Nanobody variants against a cyclic-phosphate processing Receiver domain-containing protein

Target, cyclic-phosphate processing Receiver domain-containing protein (possibly a single domain): MKLWVDDVRKPPSNEYAWAKTVDGAKSMIEVFREKGEQIVIDLDHDAGDYVNQGGDYIKILDWMEEQGINDIAIHLHTMNVVGRENMRRIIQHNGWKQIY

Starting nanobody, numbered sequentially along the chain: QVQLVESGGGLVQAGGSLRLSCAASGRTLSGYLVGWFRQAPGKEREIVGAINYDDGSTYYADSVRGRVTISRDYAQNTVYLQMNSLKPEDTAVYYCAAVPINGGYSSPGSRPKFYWGQGTQVTVSS

All structures and binding outcomes here were predicted, not measured.

The first variant changed binder Asn52 to Trp and Tyr59 to Leu in CDR2, and Asn102 to Arg in CDR3. Predicted affinity was far lower than for the starting design. Tyr59 had rested against target Ala17, Met28 and Phe32, Asn102 had met target Asp23, and Asn52 had grazed target Gly24. No reliable complex emerged to show which mutation mattered.

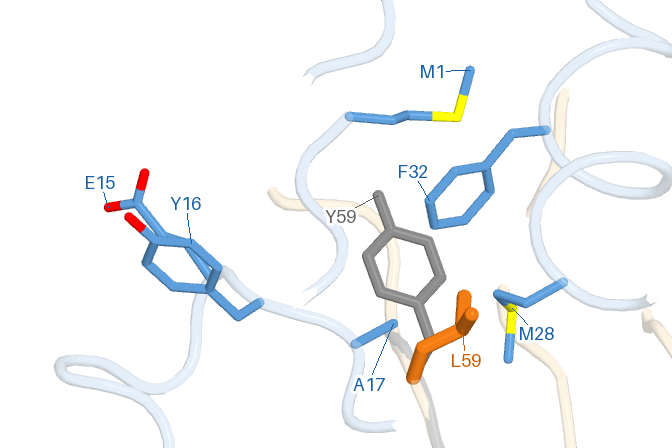
Tyr59 to Leu, overlaid on the earlier pose, with the old side chain gray, the new one orange and target residues, including Ala17, Met28 and Phe32, blue. In every panel, a dashed line is a polar contact in that particular model; the description keeps to bonds found in a majority of the models.

Gly109 to Ala with Arg111 to Asp, both in CDR3, was strongly disfavored by the calculation. The Gly109 backbone had hydrogen-bonded to target Gln67, and Arg111 had formed salt bridges with target Glu30 and Glu34. Those glutamates would plausibly repel an aspartate, although the variant could not be placed with confidence.

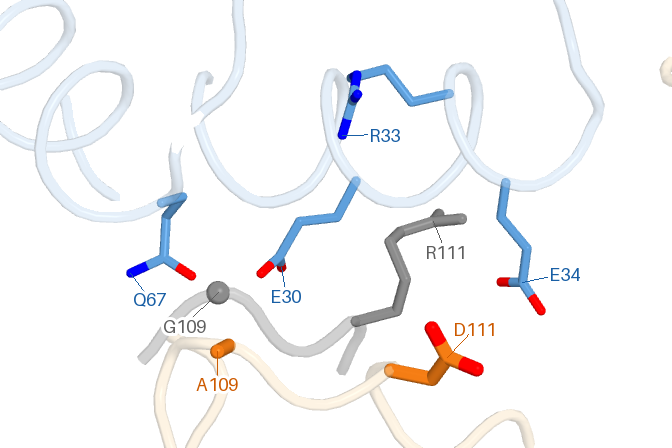
Arg111 to Asp and Gly109 to Ala beside target Glu30, Arg33, Glu34 and Gln67.

Leu33 to Val in CDR1 and Ile101 to Leu in CDR3 gave a better predicted binder, which became the working design. The smaller valine still touched target Ser27, Met28 and Val31, while Leu101 stayed against target Asp23 and added a backbone hydrogen bond to Ser27. Binder Phe37 and Val99 also reached target Val31, suggesting that the pair allowed a closer fit.

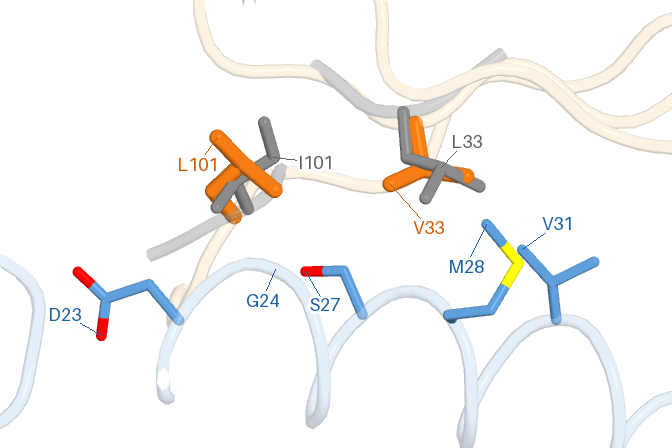
Leu33 to Val and Ile101 to Leu with target Asp23, Ser27, Met28 and Val31.

With Gly31 to Asn in CDR1 and Pro100 to Thr in CDR3, predicted affinity was higher, and both were kept. Position 31 made no persistent contact before or after, and Thr100 lost the backbone hydrogen bond to target Ser27. Binder Leu101 gained contact with target Lys26, but other contacts lapsed, leaving the improvement unexplained.

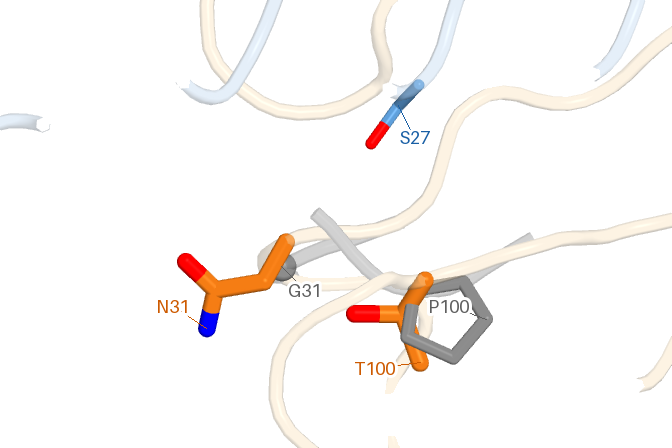
Pro100 to Thr and Gly31 to Asn, shown with target Ser27.

Changing Pro112 to Arg and Phe114 to Gly in CDR3 produced a much poorer predicted binder. Pro112 had leaned on target Glu30, and Phe114 had covered target Glu30, Val31 and Glu34. Glycine cannot supply that nonpolar surface, but without a dependable model its effect could not be separated from the arginine's.

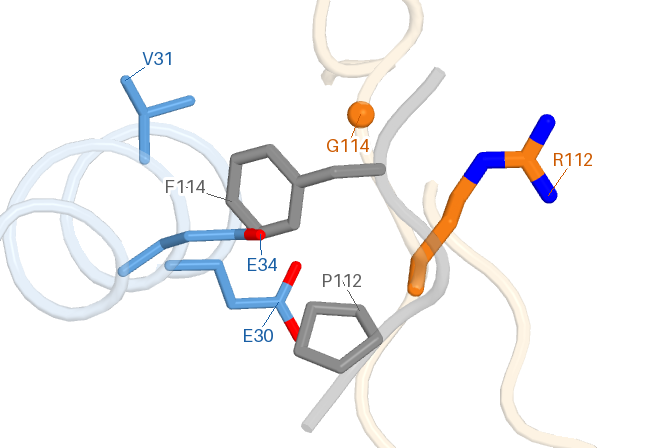
Phe114 to Gly and Pro112 to Arg near target Glu30, Val31 and Glu34.

The reversion Val33 to Leu, paired with Ser110 to Glu in CDR3, was heavily disfavored. Leu33 touched the same target residues as valine, whereas Glu110 lost the backbone hydrogen bond to target Gln67 and only brushed Trp63. Binder Tyr105 also lost its hydrogen bond to target Glu30. Added negative charge may have suited this acidic region poorly.

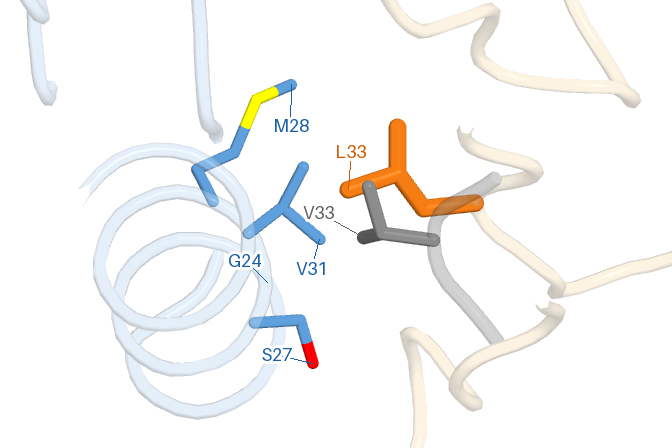
Val33 to Leu against target Ser27, Met28 and Val31.

When Val33 to Leu was combined with Arg111 to Lys, predicted affinity was far lower. Arg111 had paired with target Glu30 and Glu34 and hydrogen-bonded to the Glu30 backbone; the new arrangement was uncertain. Lysine keeps the charge but lacks arginine's broad hydrogen-bonding group. However, Leu33 was shared with the preceding variant and may have contributed to both results.

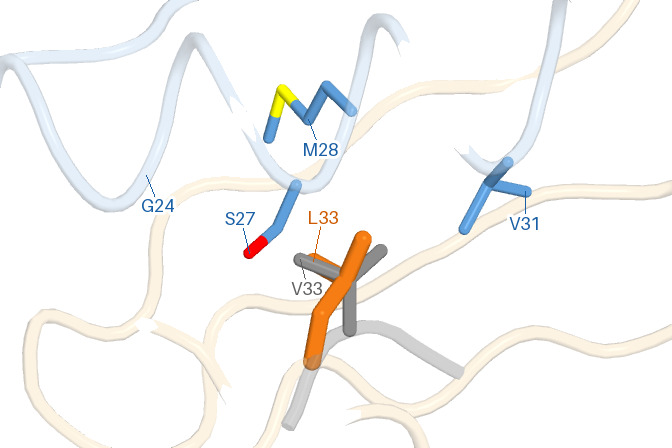
Val33 to Leu with target Gly24, Ser27, Met28 and Val31.

The calculation strongly disfavored Tyr105 to Lys with Phe114 to Trp in CDR3, and gave no trustworthy complex. Tyr105 had hydrogen-bonded to target Glu30 and Trp63 and lain against Trp63 and Gln67. Lysine may have been a poor substitute for that ring, or tryptophan too large for the Phe114 site over target Val31.

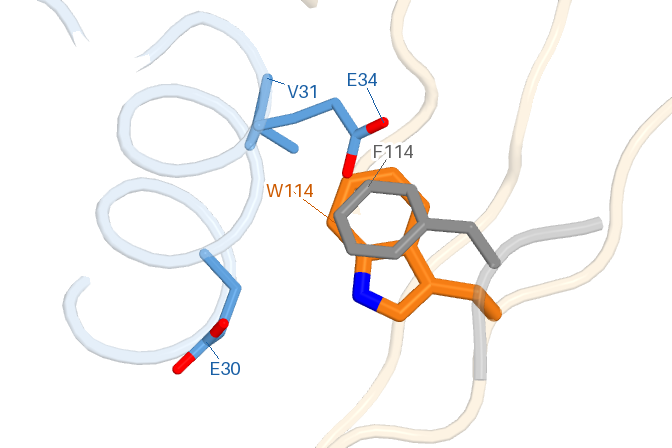
Phe114 to Trp beside target Glu30, Val31 and Glu34.

Asp54 to Gly in CDR2, with Thr100 to Pro and Asn102 to Gly in CDR3, was favored, and all three entered the working design. Position 54 still made no lasting contact, and Pro100 recovered its backbone hydrogen bond to target Ser27. Whereas Asn102 had lacked a steady partner, the Gly102 backbone bonded to Ser27 and to the backbone of target Asp23. Binder Gly103 also bonded to Ser27. Glycine's flexibility, perhaps aided by the rigid proline, probably let the main chain approach the target helix.

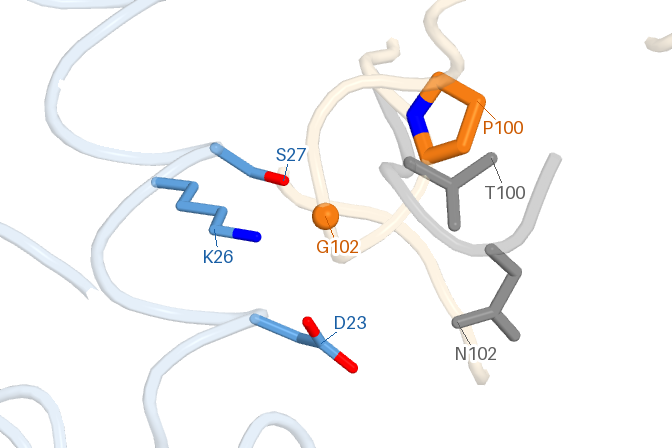
Asn102 to Gly and Thr100 to Pro near target Asp23, Lys26 and Ser27, with the old binder overlaid on the new pose.

Leu101 to Arg and Gly109 to Tyr made a far poorer predicted binder. Leu101 had contacted target Asp23, and the Gly109 backbone had bonded to target Gln67. Arginine might have been expected to pair with Asp23, but no credible pose was found. Either bulky side chain could have distorted CDR3.

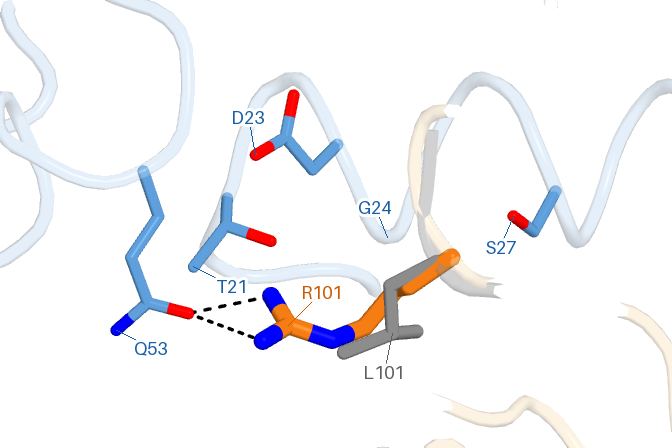
Leu101 to Arg near target Thr21, Asp23 and Ser27.

Predicted affinity was much lower after Pro100 to Leu and Gly102 to Arg. Both original residues had hydrogen-bonded to target Ser27 through their backbones, and the variant had no well-defined placement. Replacing proline and glycine may have disturbed the loop shape that presented those bonds.

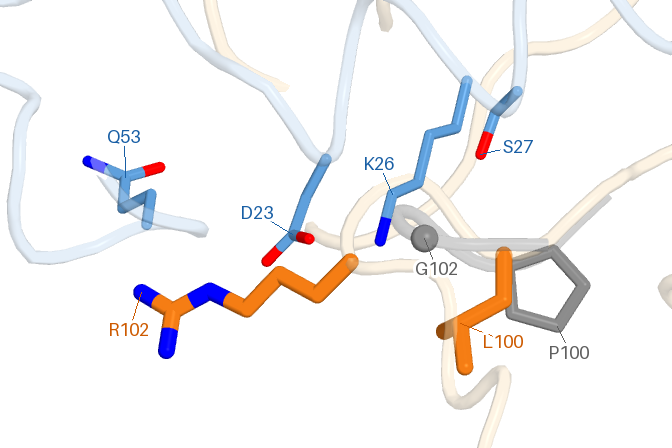
Gly102 to Arg and Pro100 to Leu, overlaid on the earlier pose, with target Asp23, Lys26 and Ser27.

A variant carrying Tyr59 to Val and Ser110 to Asn was strongly disfavored. Val59 retained contact with target Met1, Ala17 and Phe32 and added Met28, but Asn110 lost the backbone bond to target Gln67. Hydrogen bonds from binder Arg65 to target Asn14 and from binder Tyr105 to target Glu30 also disappeared. The new nonpolar contacts apparently did not compensate.

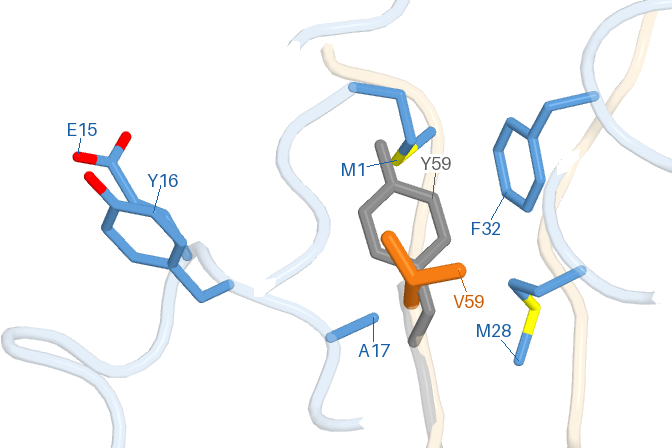
Tyr59 to Val among target Met1, Ala17, Met28 and Phe32.

Leu101 to Ile, Gly102 to Asn and Phe114 to Ile together lowered predicted affinity. Ile101 and Asn102 both touched target Asp23, but the backbone hydrogen bonds of binder positions 102 and 103 were gone. Ile114 only skimmed target Glu34, giving up the ring's contacts with Glu30 and Val31. Either loss could account for the decline.

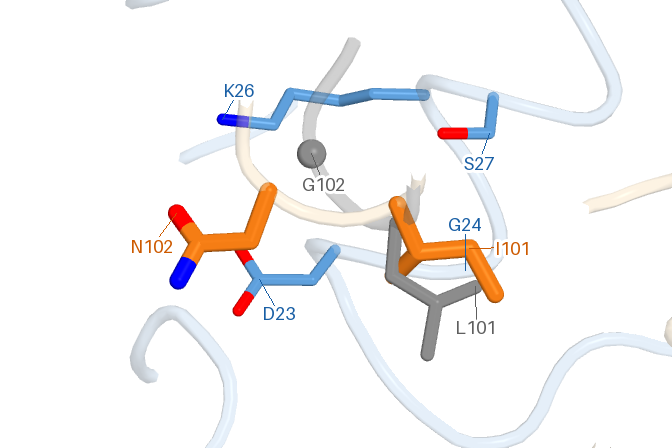
Gly102 to Asn and Leu101 to Ile beside target Asp23, Lys26 and Ser27.

Tyr105 to Leu with Ser110 to Asn yielded a much poorer predicted binder. Leu105 kept none of the tyrosine's contacts with target Glu30, Trp63 and Gln67, and Asn110 scarcely reached Gln67, to which the serine backbone had bonded. Leucine has neither a flat ring nor a hydroxyl, which may explain its disengagement.

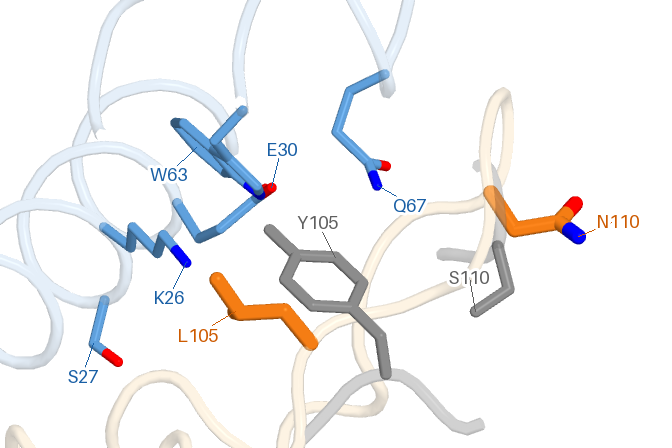
Tyr105 to Leu and Ser110 to Asn with target Glu30, Trp63 and Gln67.

The combination of Leu101 to Ile, Tyr105 to Arg and Phe114 to Leu was heavily disfavored. Ile101 stayed against target Asp23. Arg105 made a backbone hydrogen bond to target Gln67 but left Trp63 and, despite its charge, did not pair with Glu30. Leu114 retained only target Glu34. Both aromatic rings appeared to cover surface that their replacements could not.

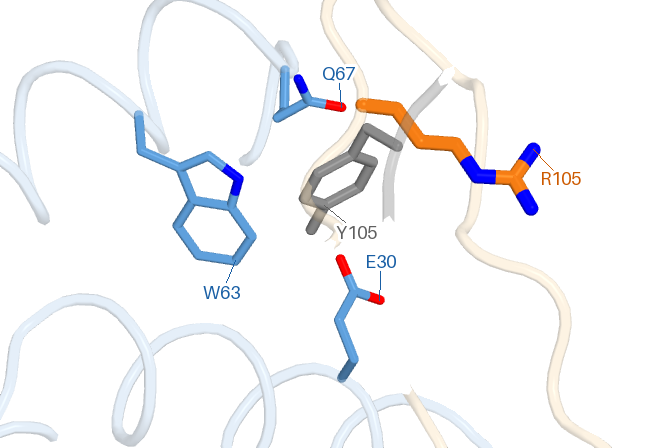
Tyr105 to Arg near target Glu30, Trp63 and Gln67.

In CDR2, Ala50 to Phe and Tyr59 to Arg left predicted affinity far lower. Ala50 had sat against target Met28, and Tyr59 against target Met1, Ala17 and Phe32. The new pose was unreliable, but crowding at position 50 and a charge on this nonpolar patch were both plausible causes.

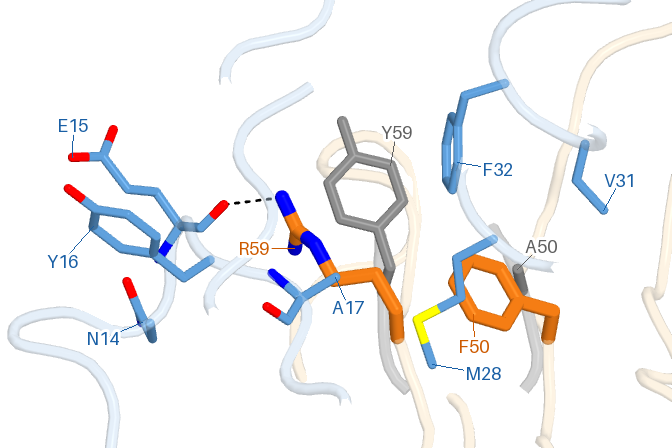
Tyr59 to Arg and Ala50 to Phe with target Ala17, Met28 and Phe32.

Leu101 to Tyr with Phe114 to Tyr was a far poorer predicted binder, with no convincing docked structure. Leu101 had lain on target Asp23, and Phe114 across target Glu30, Val31 and Glu34. The larger residue at 101 or the added hydroxyl at 114 may not have fitted.

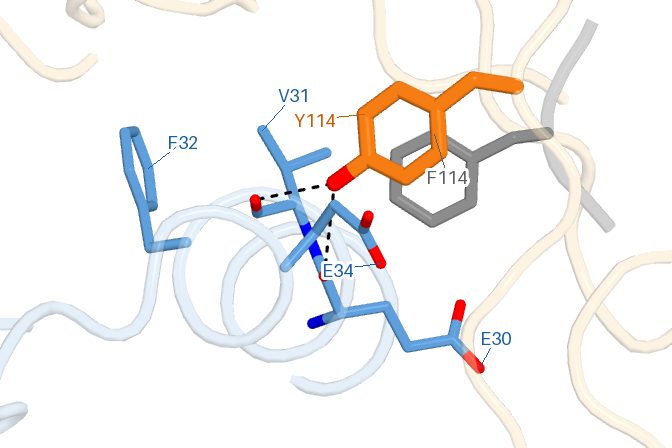
Phe114 to Tyr beside target Glu30, Val31, Phe32 and Glu34.

Val33 to Gly and Gly35 to Tyr in CDR1, with Leu101 to Phe, were strongly disfavored by the calculation. Val33 had contacted target Ser27 and Met28, Gly35 had just reached target Val31, and Leu101 had met target Asp23. The complex could not be modelled confidently, so a cavity at 33 and crowding by the new rings remained conjectures.

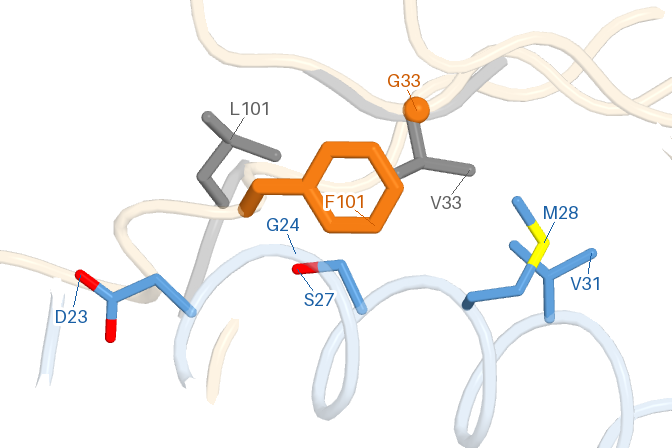
Leu101 to Phe and Val33 to Gly, overlaid on the earlier pose, with target Asp23, Ser27, Met28 and Val31.

The best design overall was the ninth variant, a far better predicted binder than the start, with a confidently modelled interface. It carried Gly31 to Asn, Leu33 to Val, Asp54 to Gly, Ile101 to Leu and Asn102 to Gly, with Pro100 restored.

Final sequence: QVQLVESGGGLVQAGGSLRLSCAASGRTLSNYVVGWFRQAPGKEREIVGAINYGDGSTYYADSVRGRVTISRDYAQNTVYLQMNSLKPEDTAVYYCAAVPLGGGYSSPGSRPKFYWGQGTQVTVSS

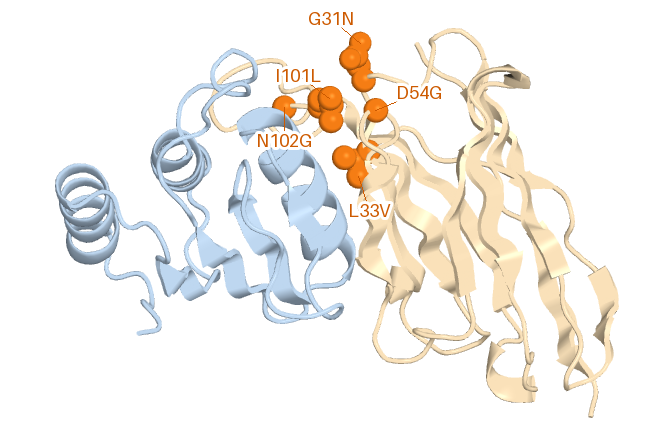
The final complex, with the target pale blue, the binder pale orange and side chains that differ from the start as orange spheres.

The predictions favored a CDR3 whose backbone could hydrogen-bond to the target, using Pro100, Gly102 and Gly103 at target Asp23 and Ser27, and Gly109 and Ser110 at target Gln67. They also favored aromatic side chains, with binder Tyr105 against target Glu30 and Trp63, Phe114 across target Glu30, Val31 and Glu34, and Tyr59 on the nonpolar patch around target Phe32. Small or medium nonpolar residues suited binder positions 33, 50 and 101, and framework Arg45 supplied a salt bridge to target Glu34.

Variants that replaced those aromatic residues, added bulk at binder positions 35, 50, 101, 102 or 109, or put acidic residues at 110 or 111 were disfavored. Keeping binder Arg111 was also preferred, although it was not among the final contacts. Because every variant combined mutations, these preferences were inferred and not isolated for any single position.